Mutations in a minibinder against a cupin domain

Our target is a cupin type-2 domain-containing protein from Novosphingobium endophyticum.

Target sequence: MPRSDALDFPRGGIQARYIELPKDELLAVYLQQGIPGHDAQGFHRTGTLDLVLLLEGRLRLLLDEGEVVLEPGDVVVQRDTNHAWRAGDDPARCFVVVSRPEDLP

Starting binder: LRVPAKEAREDLLVLKGRGGRFTPEEAAELVEALRRAGFDAYVAESEREAEEVLREAEEREEEAFVIRPGNIYLVVAQ

Backbone model:
């Protein structure tokens, strides 16, 4: 995944960006190479409050227990979850806002 | 908020946007969720208004973003 653990900003900080999540075939290649902070299945936990707006594509949010299927226009707000993303057959495009609240690790 | 009938966890909230088209009520919920997360957010009346906000934010050296999820101009600032 081109997206790294570049949450390199102060506590209480906030970042927003457009991102593209790779389709599963490409994600598998990145995971084989290793992605910092992620396990072999692509799960990671960032200590952040995340807002993810799906703009294009289809996206599965995998969690320790279950998953959520997202379609364009759907919004996830999640707080320090252990999670993985799966875009399926095509890349997904998102607007993502990430916050580092003072009360998270 | 449009959360499954039985909320499964406190660390996760999902709003379904019905294929990217927001009703006024859904847009208000999204704005409220952004504000609760700590953003200065609102729905602009036009692209010109949204562009004006971006220009003003740049002048103040503040980060602001305009996105168009379907049928709305959403302005998000820090």
């Amino acid at each position: 995944m081109p997206r790294s653990d570049a949450l390199d900003f102060p506590r209480g900080g906030i970042q927003a960006r457009y991102i593209e999540l790779p389709k599963d075939e490409l994600l598998a290649v990145y995971l084989q190479q290793g992605i910092p902070g992620h396990d072999a299945q692509g799960f990671h936990r960032t200590g952040t409050l995340d807002l993810v707006l799906l703009l294009e594509g289809r996206l599965r949010l995998l969690l320790d227990e279950g998953e959520v299927v997202l379609e364009p226009g759907d919004v996830v707000v999640q707080r320090d979850t252990n999670h993985a993303w799966r875009a399926g057959d095509d890349p997904a495009r998102c607007f993502v806002v990430v916050s580092r609240p003072e009360d998270l690790p | 908020l449009r959360v499954p009938a039985k909320e499964a966890r406190e660390d996760l909230l999902v709003l379904k946007g019905r294929g990217g088209r927001f009703t006024p009520e859904e847009a208000a919920e999204l704005v409220e969720a952004l504000r609760r997360a700590g953003f200065d957010a609102y729905v602009a009346e036009s692209e010109r208004e949204a562009e004006e906000v971006l220009r003003e934010a740049e002048e103040r050296e503040e980060e602001a973003f305009v996105i168009r999820p379907g049928n709305i101009y959403l302005v998000v600032a820090q």

All structures and binding effects here are predictions, and experiments might tell a different story.

We begin with the binder mutations L13→E, L15→F and P69→I, which together are expected to help. Positions 13 and 15, on the binder's first strand, keep their backbone hydrogen bonds to target V77 and V75. On the third strand, proline touches target L53, while isoleucine reaches V75 as well. Binder L12, L34 and A37 also gain contacts, though G20, L30 and F39 lose some. Fuller hydrophobic packing may explain the gain, but no mutation is isolated. All three carry forward as the running best.

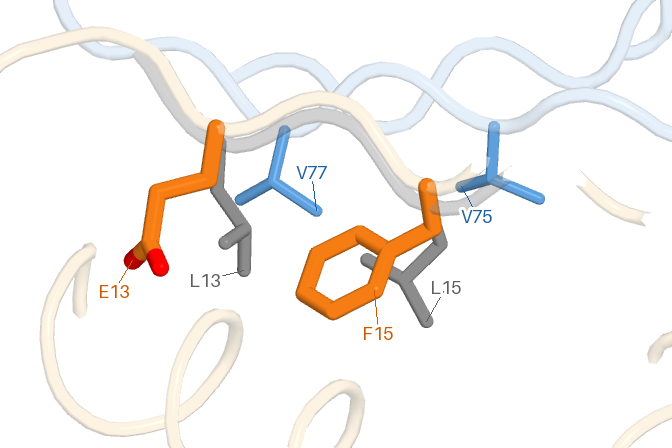
L15→F and L13→E beside target V75 and V77, with old side chains gray, new ones orange and target residues blue. Only one of the repeated predictions is pictured each time, with dashes for its possible hydrogen bonds; the text counts only contacts that most of the models share.

Next, R9→K, V76→I and Q78→R are disfavored by the calculation. The new I76 rests against target V97, but arginine at the binder's tail loses the hydrogen bonds that glutamine makes to the backbone of target G12 and I14. That loss may outweigh the added packing.

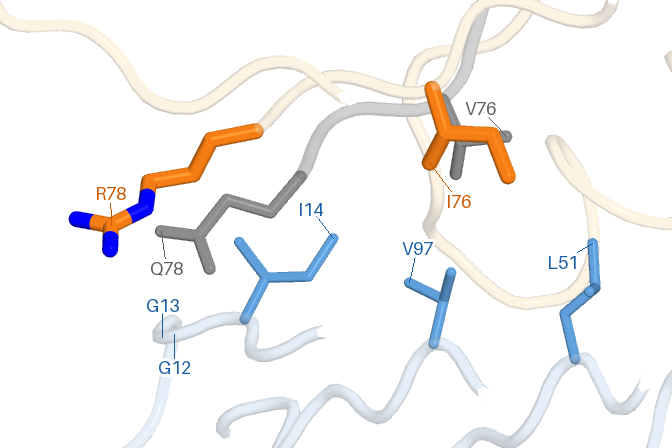
Q78→R and V76→I with target G12, G13, I14, L51 and V97.

The variant with D11→N, K16→R and A77→P is expected to hurt badly. Binder positions 11 and 16 keep their hydrogen bonds, and 16 its salt bridge to target D74. Proline loses a faint contact with target I14, while binder F39 leaves target D50 and S99. Perhaps proline, with its constrained backbone, distorts the fourth strand.

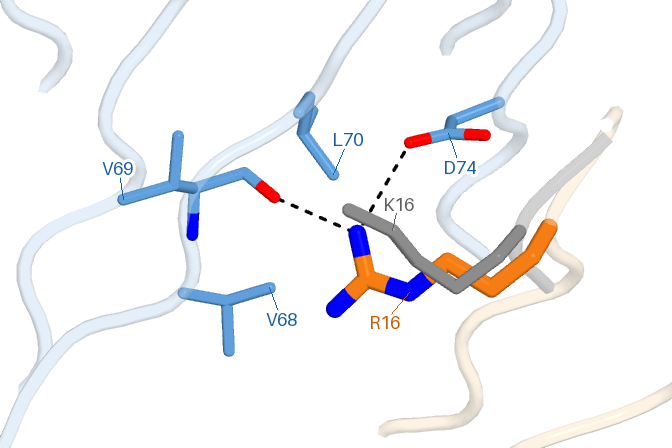
K16→R with target V68, V69, L70 and D74.

Now take L12→H, E63→P and Q78→R, which the calculation disfavors. Histidine still meets target L63 and adds target Q78, and proline still meets target I14. At the binder's tail, arginine again loses the hydrogen bond to target I14, making it a reasonable suspect.

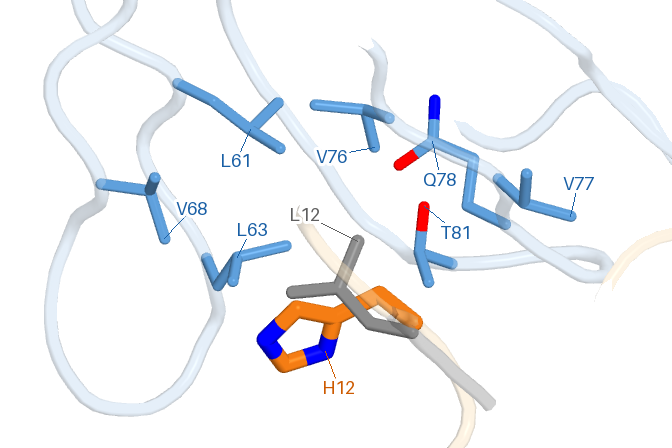
L12→H among target L61, L63, V76 and Q78.

Pairing K16→R with G17→A, in the loop after the first strand, is expected to help. Arginine preserves lysine's salt bridge to target D74 and its hydrogen bond to the backbone of target V69. Alanine gives up glycine's backbone bond to that same D74, so the contacts do not explain the gain. Still, R16 now looks an unlikely cause of the earlier setback. Both mutations join the running best.

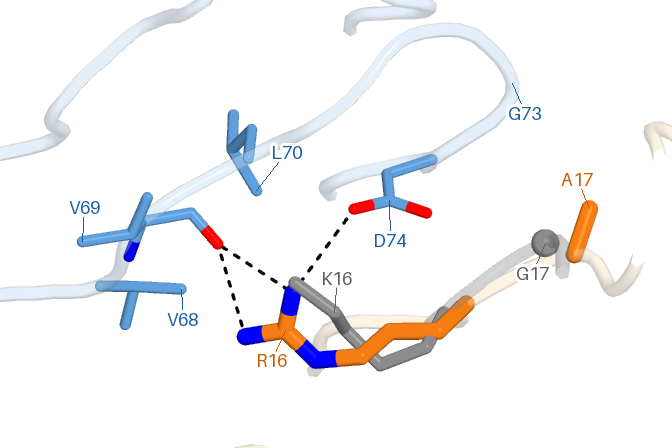
K16→R and G17→A near target V69, G73 and D74.

With A8→V, L12→V and G70→K, we get a variant strongly disfavored by the calculation. V8 gains contact with target V68, V12 keeps target L63 and Q78, and K70 grazes target P72 and G73. Nothing there accounts for the drop. One possibility is that the binder's loop needs glycine's flexibility at 70.

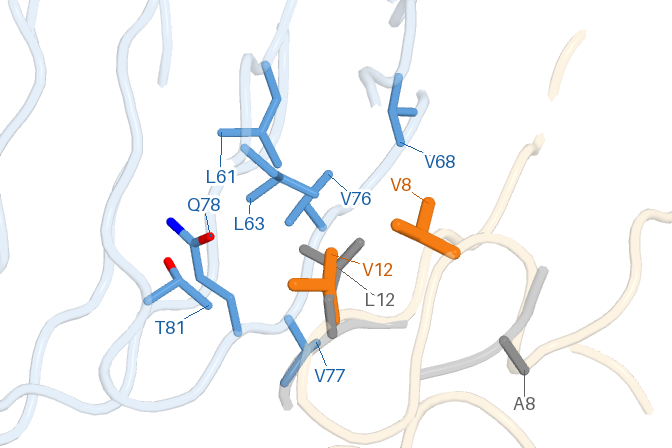
L12→V and A8→V with target L63, V68 and Q78.

What about D11→E, E13→I and L74→F? These are expected to hurt a great deal. Beforehand, binder positions 11 and 13 pair with the backbone of target R79 and V77, and L74, on the fourth strand, brushes target L51. Afterward the binder cannot be placed reliably, so we have no new contacts to interpret.

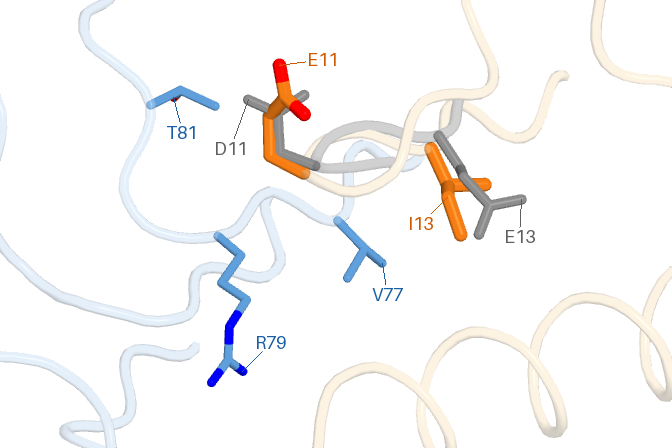
D11→E and E13→I with target V77, R79 and T81.

The combination of A37→G, E63→A and V76→S is heavily disfavored by the calculation. Position 37, in the binder's first helix, loses its backbone hydrogen bond to target R79. Loop position 63 leaves target I14, and serine loses valine's light contacts with target I14, L51 and V97. Each side chain shrinks, plausibly leaving this hydrophobic surface poorly covered.

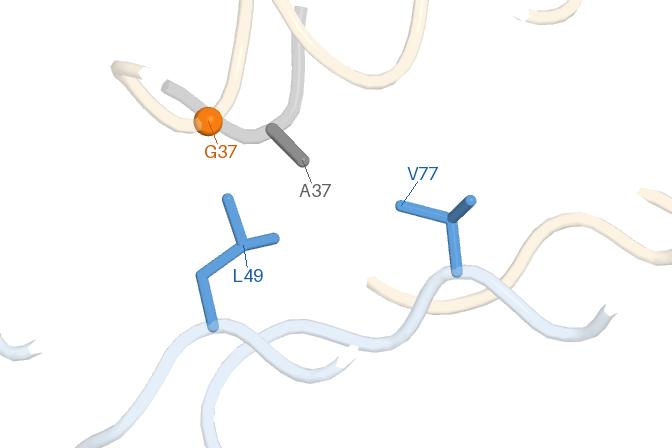
A37→G near target L49 and V77.

We turn to D11→L, A37→I and E63→S, which are expected to hurt severely. In the running best, D11 and A37 both hydrogen-bond to target R79, and E63 lies against target I14. The variant has no dependable docked arrangement. A branched side chain might crowd position 37, but that is conjecture.

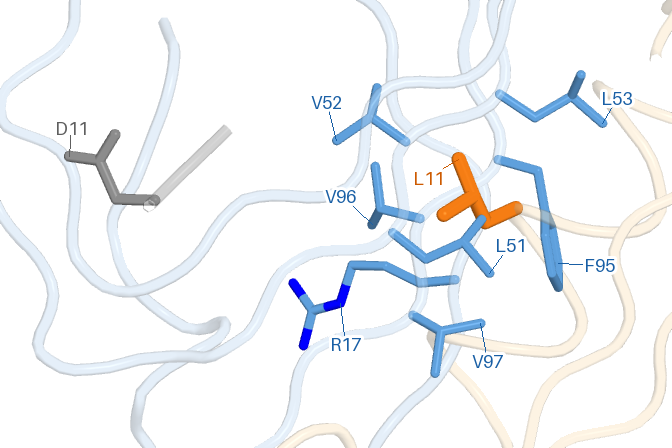
D11→L, overlaid on the earlier design's pose, with target R17, L51, L53, F95 and V97.

For R16→G, L34→I and I69→V, the calculation disfavors the change. I34 in the helix keeps target L51 and V77, and binder V69 keeps target L53 and V75. Glycine, however, loses both the salt bridge to target D74 and the hydrogen bond to target V69. This seems the likeliest cost, even though binder K6 picks up a salt bridge to the same aspartate.

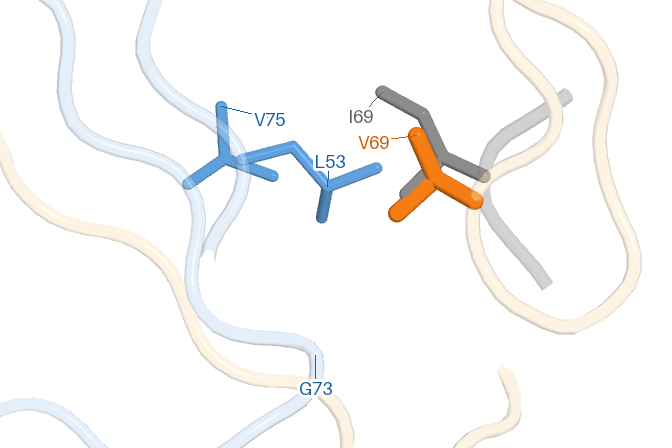
I69→V with target L53, G73 and V75.

Together, L12→M, F22→G and I69→A are expected to hurt greatly. Methionine trades target L63 for V76, and loop position 22 loses its light touch on target G73 and V75. Alanine no longer reaches target L53 or V75. Since valine at 69 keeps both, that patch appears to need more than a methyl group.

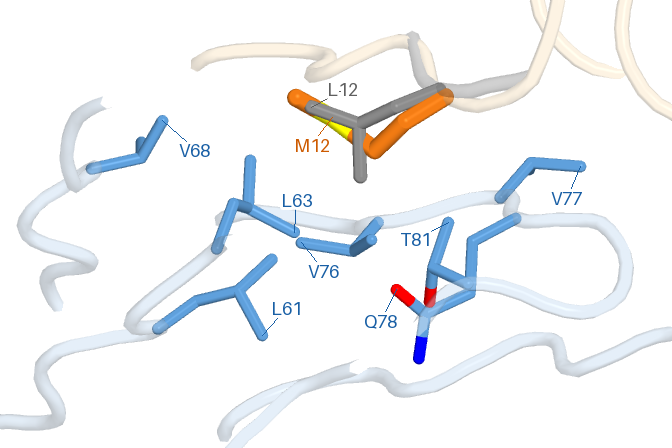
L12→M among target L61, L63, V76 and Q78.

The pair K6→W and A17→N is expected to make little difference. Neither residue at loop position 6 holds a steady contact. Asparagine restores the backbone hydrogen bond to target D74, and binder R18 gains a salt bridge there. Such polar contacts may only repay the cost of displacing water. The running best stands.

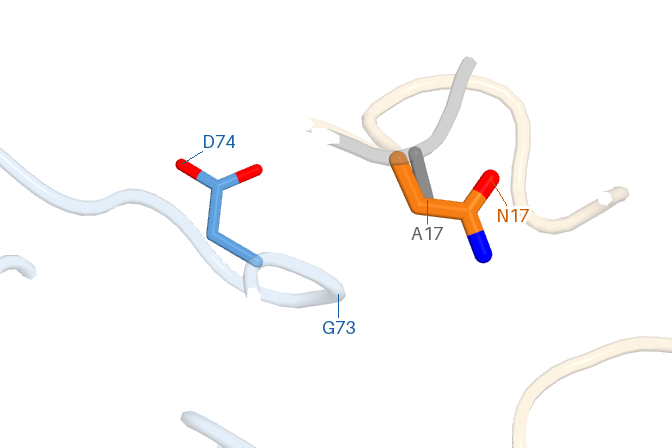
A17→N beside target G73 and D74.

Consider F22→E, G38→N and E63→L, all in binder loops and sharply disfavored by the calculation. Position 22 loses its faint contacts, 38 still just grazes target L49, and leucine at 63 touches target I14 less than glutamate does. Binder A37 also loses its bond to target R79, and F39 its contact with target L51, so replacing the glycine between them may reshape the turn.

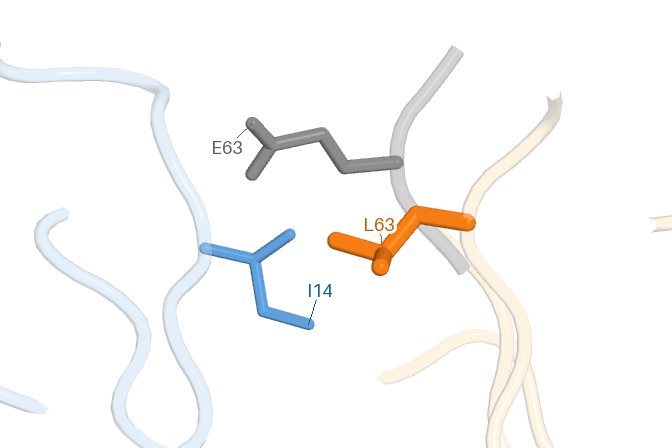
E63→L next to target I14.

The mutations R9→L, F39→R and I67→F are expected to hurt substantially. Binder R9 contributes little contact, but F39 nestles among target I14, L49, D50, L51 and S99, and I67 covers target L51, F95 and V97. No trustworthy pose emerges for the variant. A charge at 39 or a bulky ring at 67 could each disrupt this largely nonpolar fit.

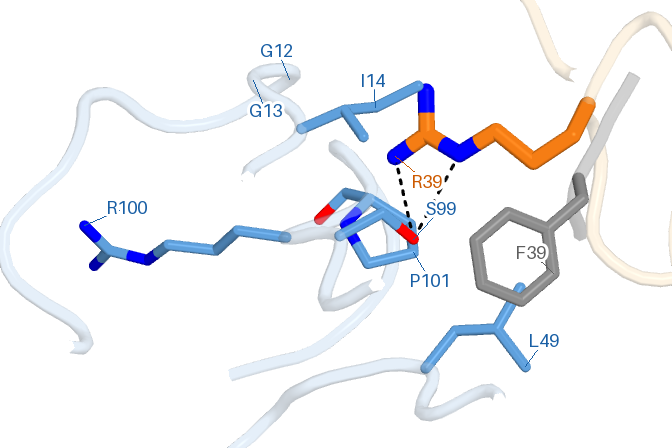
F39→R with target I14, L49, S99 and R100.

Then come E63→M and F65→L, which the calculation strongly disfavors. Methionine maintains contact with target I14. Leucine, on the third strand, keeps target I14 and A16 but swaps Q15 for V97, while binder F39 and I67 both lose target L51. The ring at 65 may help organize these neighbors, though we cannot separate the two mutations.

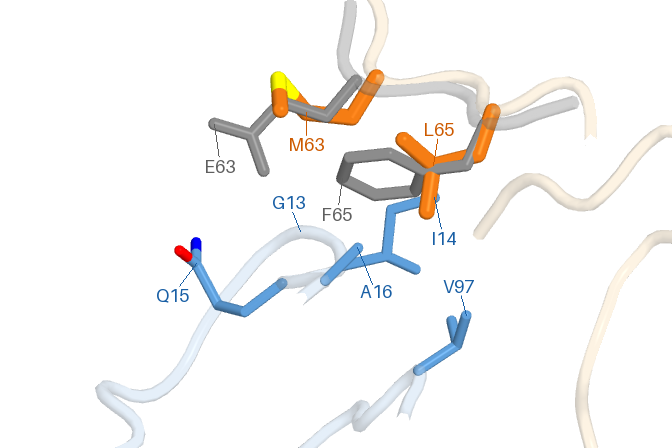
F65→L and E63→M with target I14, Q15, A16 and V97.

Introducing K6→E and L74→E is expected to hurt badly. In the running best, binder K6 has no steady contact and L74 only brushes target L51, yet the variant cannot be docked with confidence. Those sparse contacts do not explain the result, but a charge at 74 might disturb the binder's own packing.

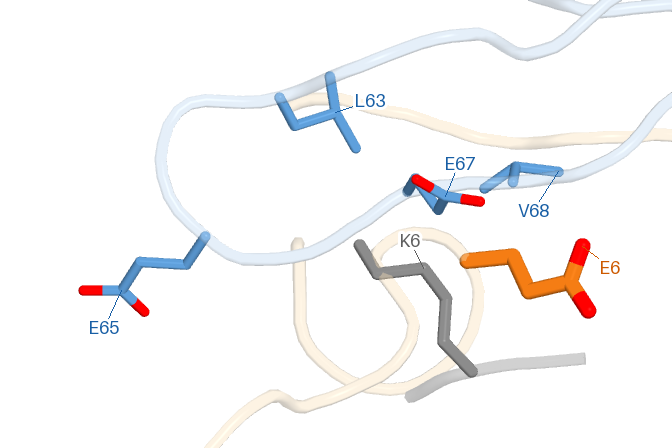
K6→E, overlaid on the earlier design's pose, with target L63, E65, E67 and V68.

The variant carrying R9→D, L12→V and A77→G is favored by the calculation. Aspartate drops arginine's faint contacts with target L63 and E65, valine retains target L63 and Q78, and glycine still brushes target I14. Binder V76 settles against target L51, while D11 leaves target T81. The new packing might contribute, but the cause is unclear. Valine at 12 is tolerated here, which casts suspicion on its earlier companions, A8→V and G70→K. All three new mutations are kept.

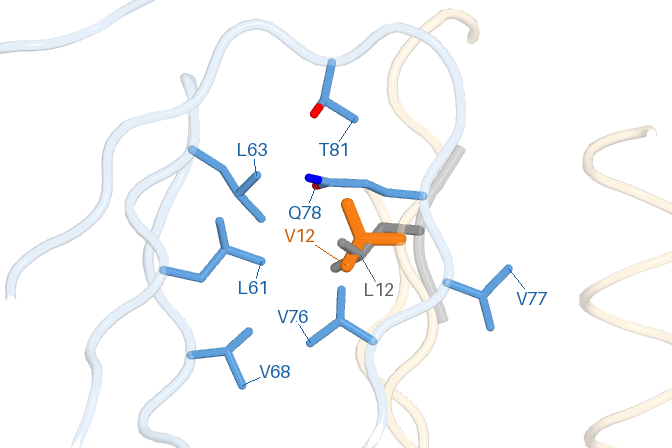
L12→V among target L61, L63, V76 and Q78.

The best design overall combines R9→D, L12→V, L13→E, L15→F, K16→R, G17→A, P69→I and A77→G, and the calculation favors it greatly over the start.

Final binder: LRVPAKEADEDVEVFRARGGRFTPEEAAELVEALRRAGFDAYVAESEREAEEVLREAEEREEEAFVIRIGNIYLVVGQ

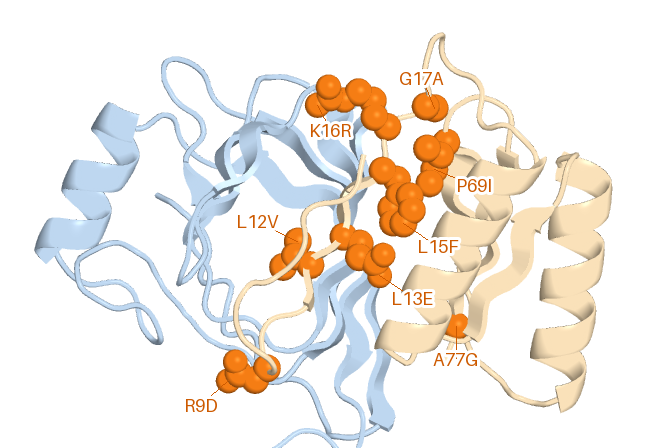
The whole final complex, with the target pale blue, the binder pale orange and side chains that differ from the start as orange spheres.

So what does this target want? The predictions favor a binder strand whose positions 11, 13 and 15 pair with the backbone of target R79, V77 and V75, with nonpolar side chains at 12 and 14 and a positive one at 16 facing target D74. They favor hydrophobic cover for target I14, L51, L53, V75 and V97, supplied by aromatic binder residues at 39 and 65 and aliphatic ones at 34, 67, 69 and 76. They also favor keeping binder D11, A37, E63 and a hydrogen-bonding glutamine at 78.

They argue against charges at binder positions 39 and 74, stripping the side chains at 16, 22 or 69, proline at 77, and replacing the loop glycines at 38 and 70. Because the mutations always come in groups, each of these preferences remains an inference.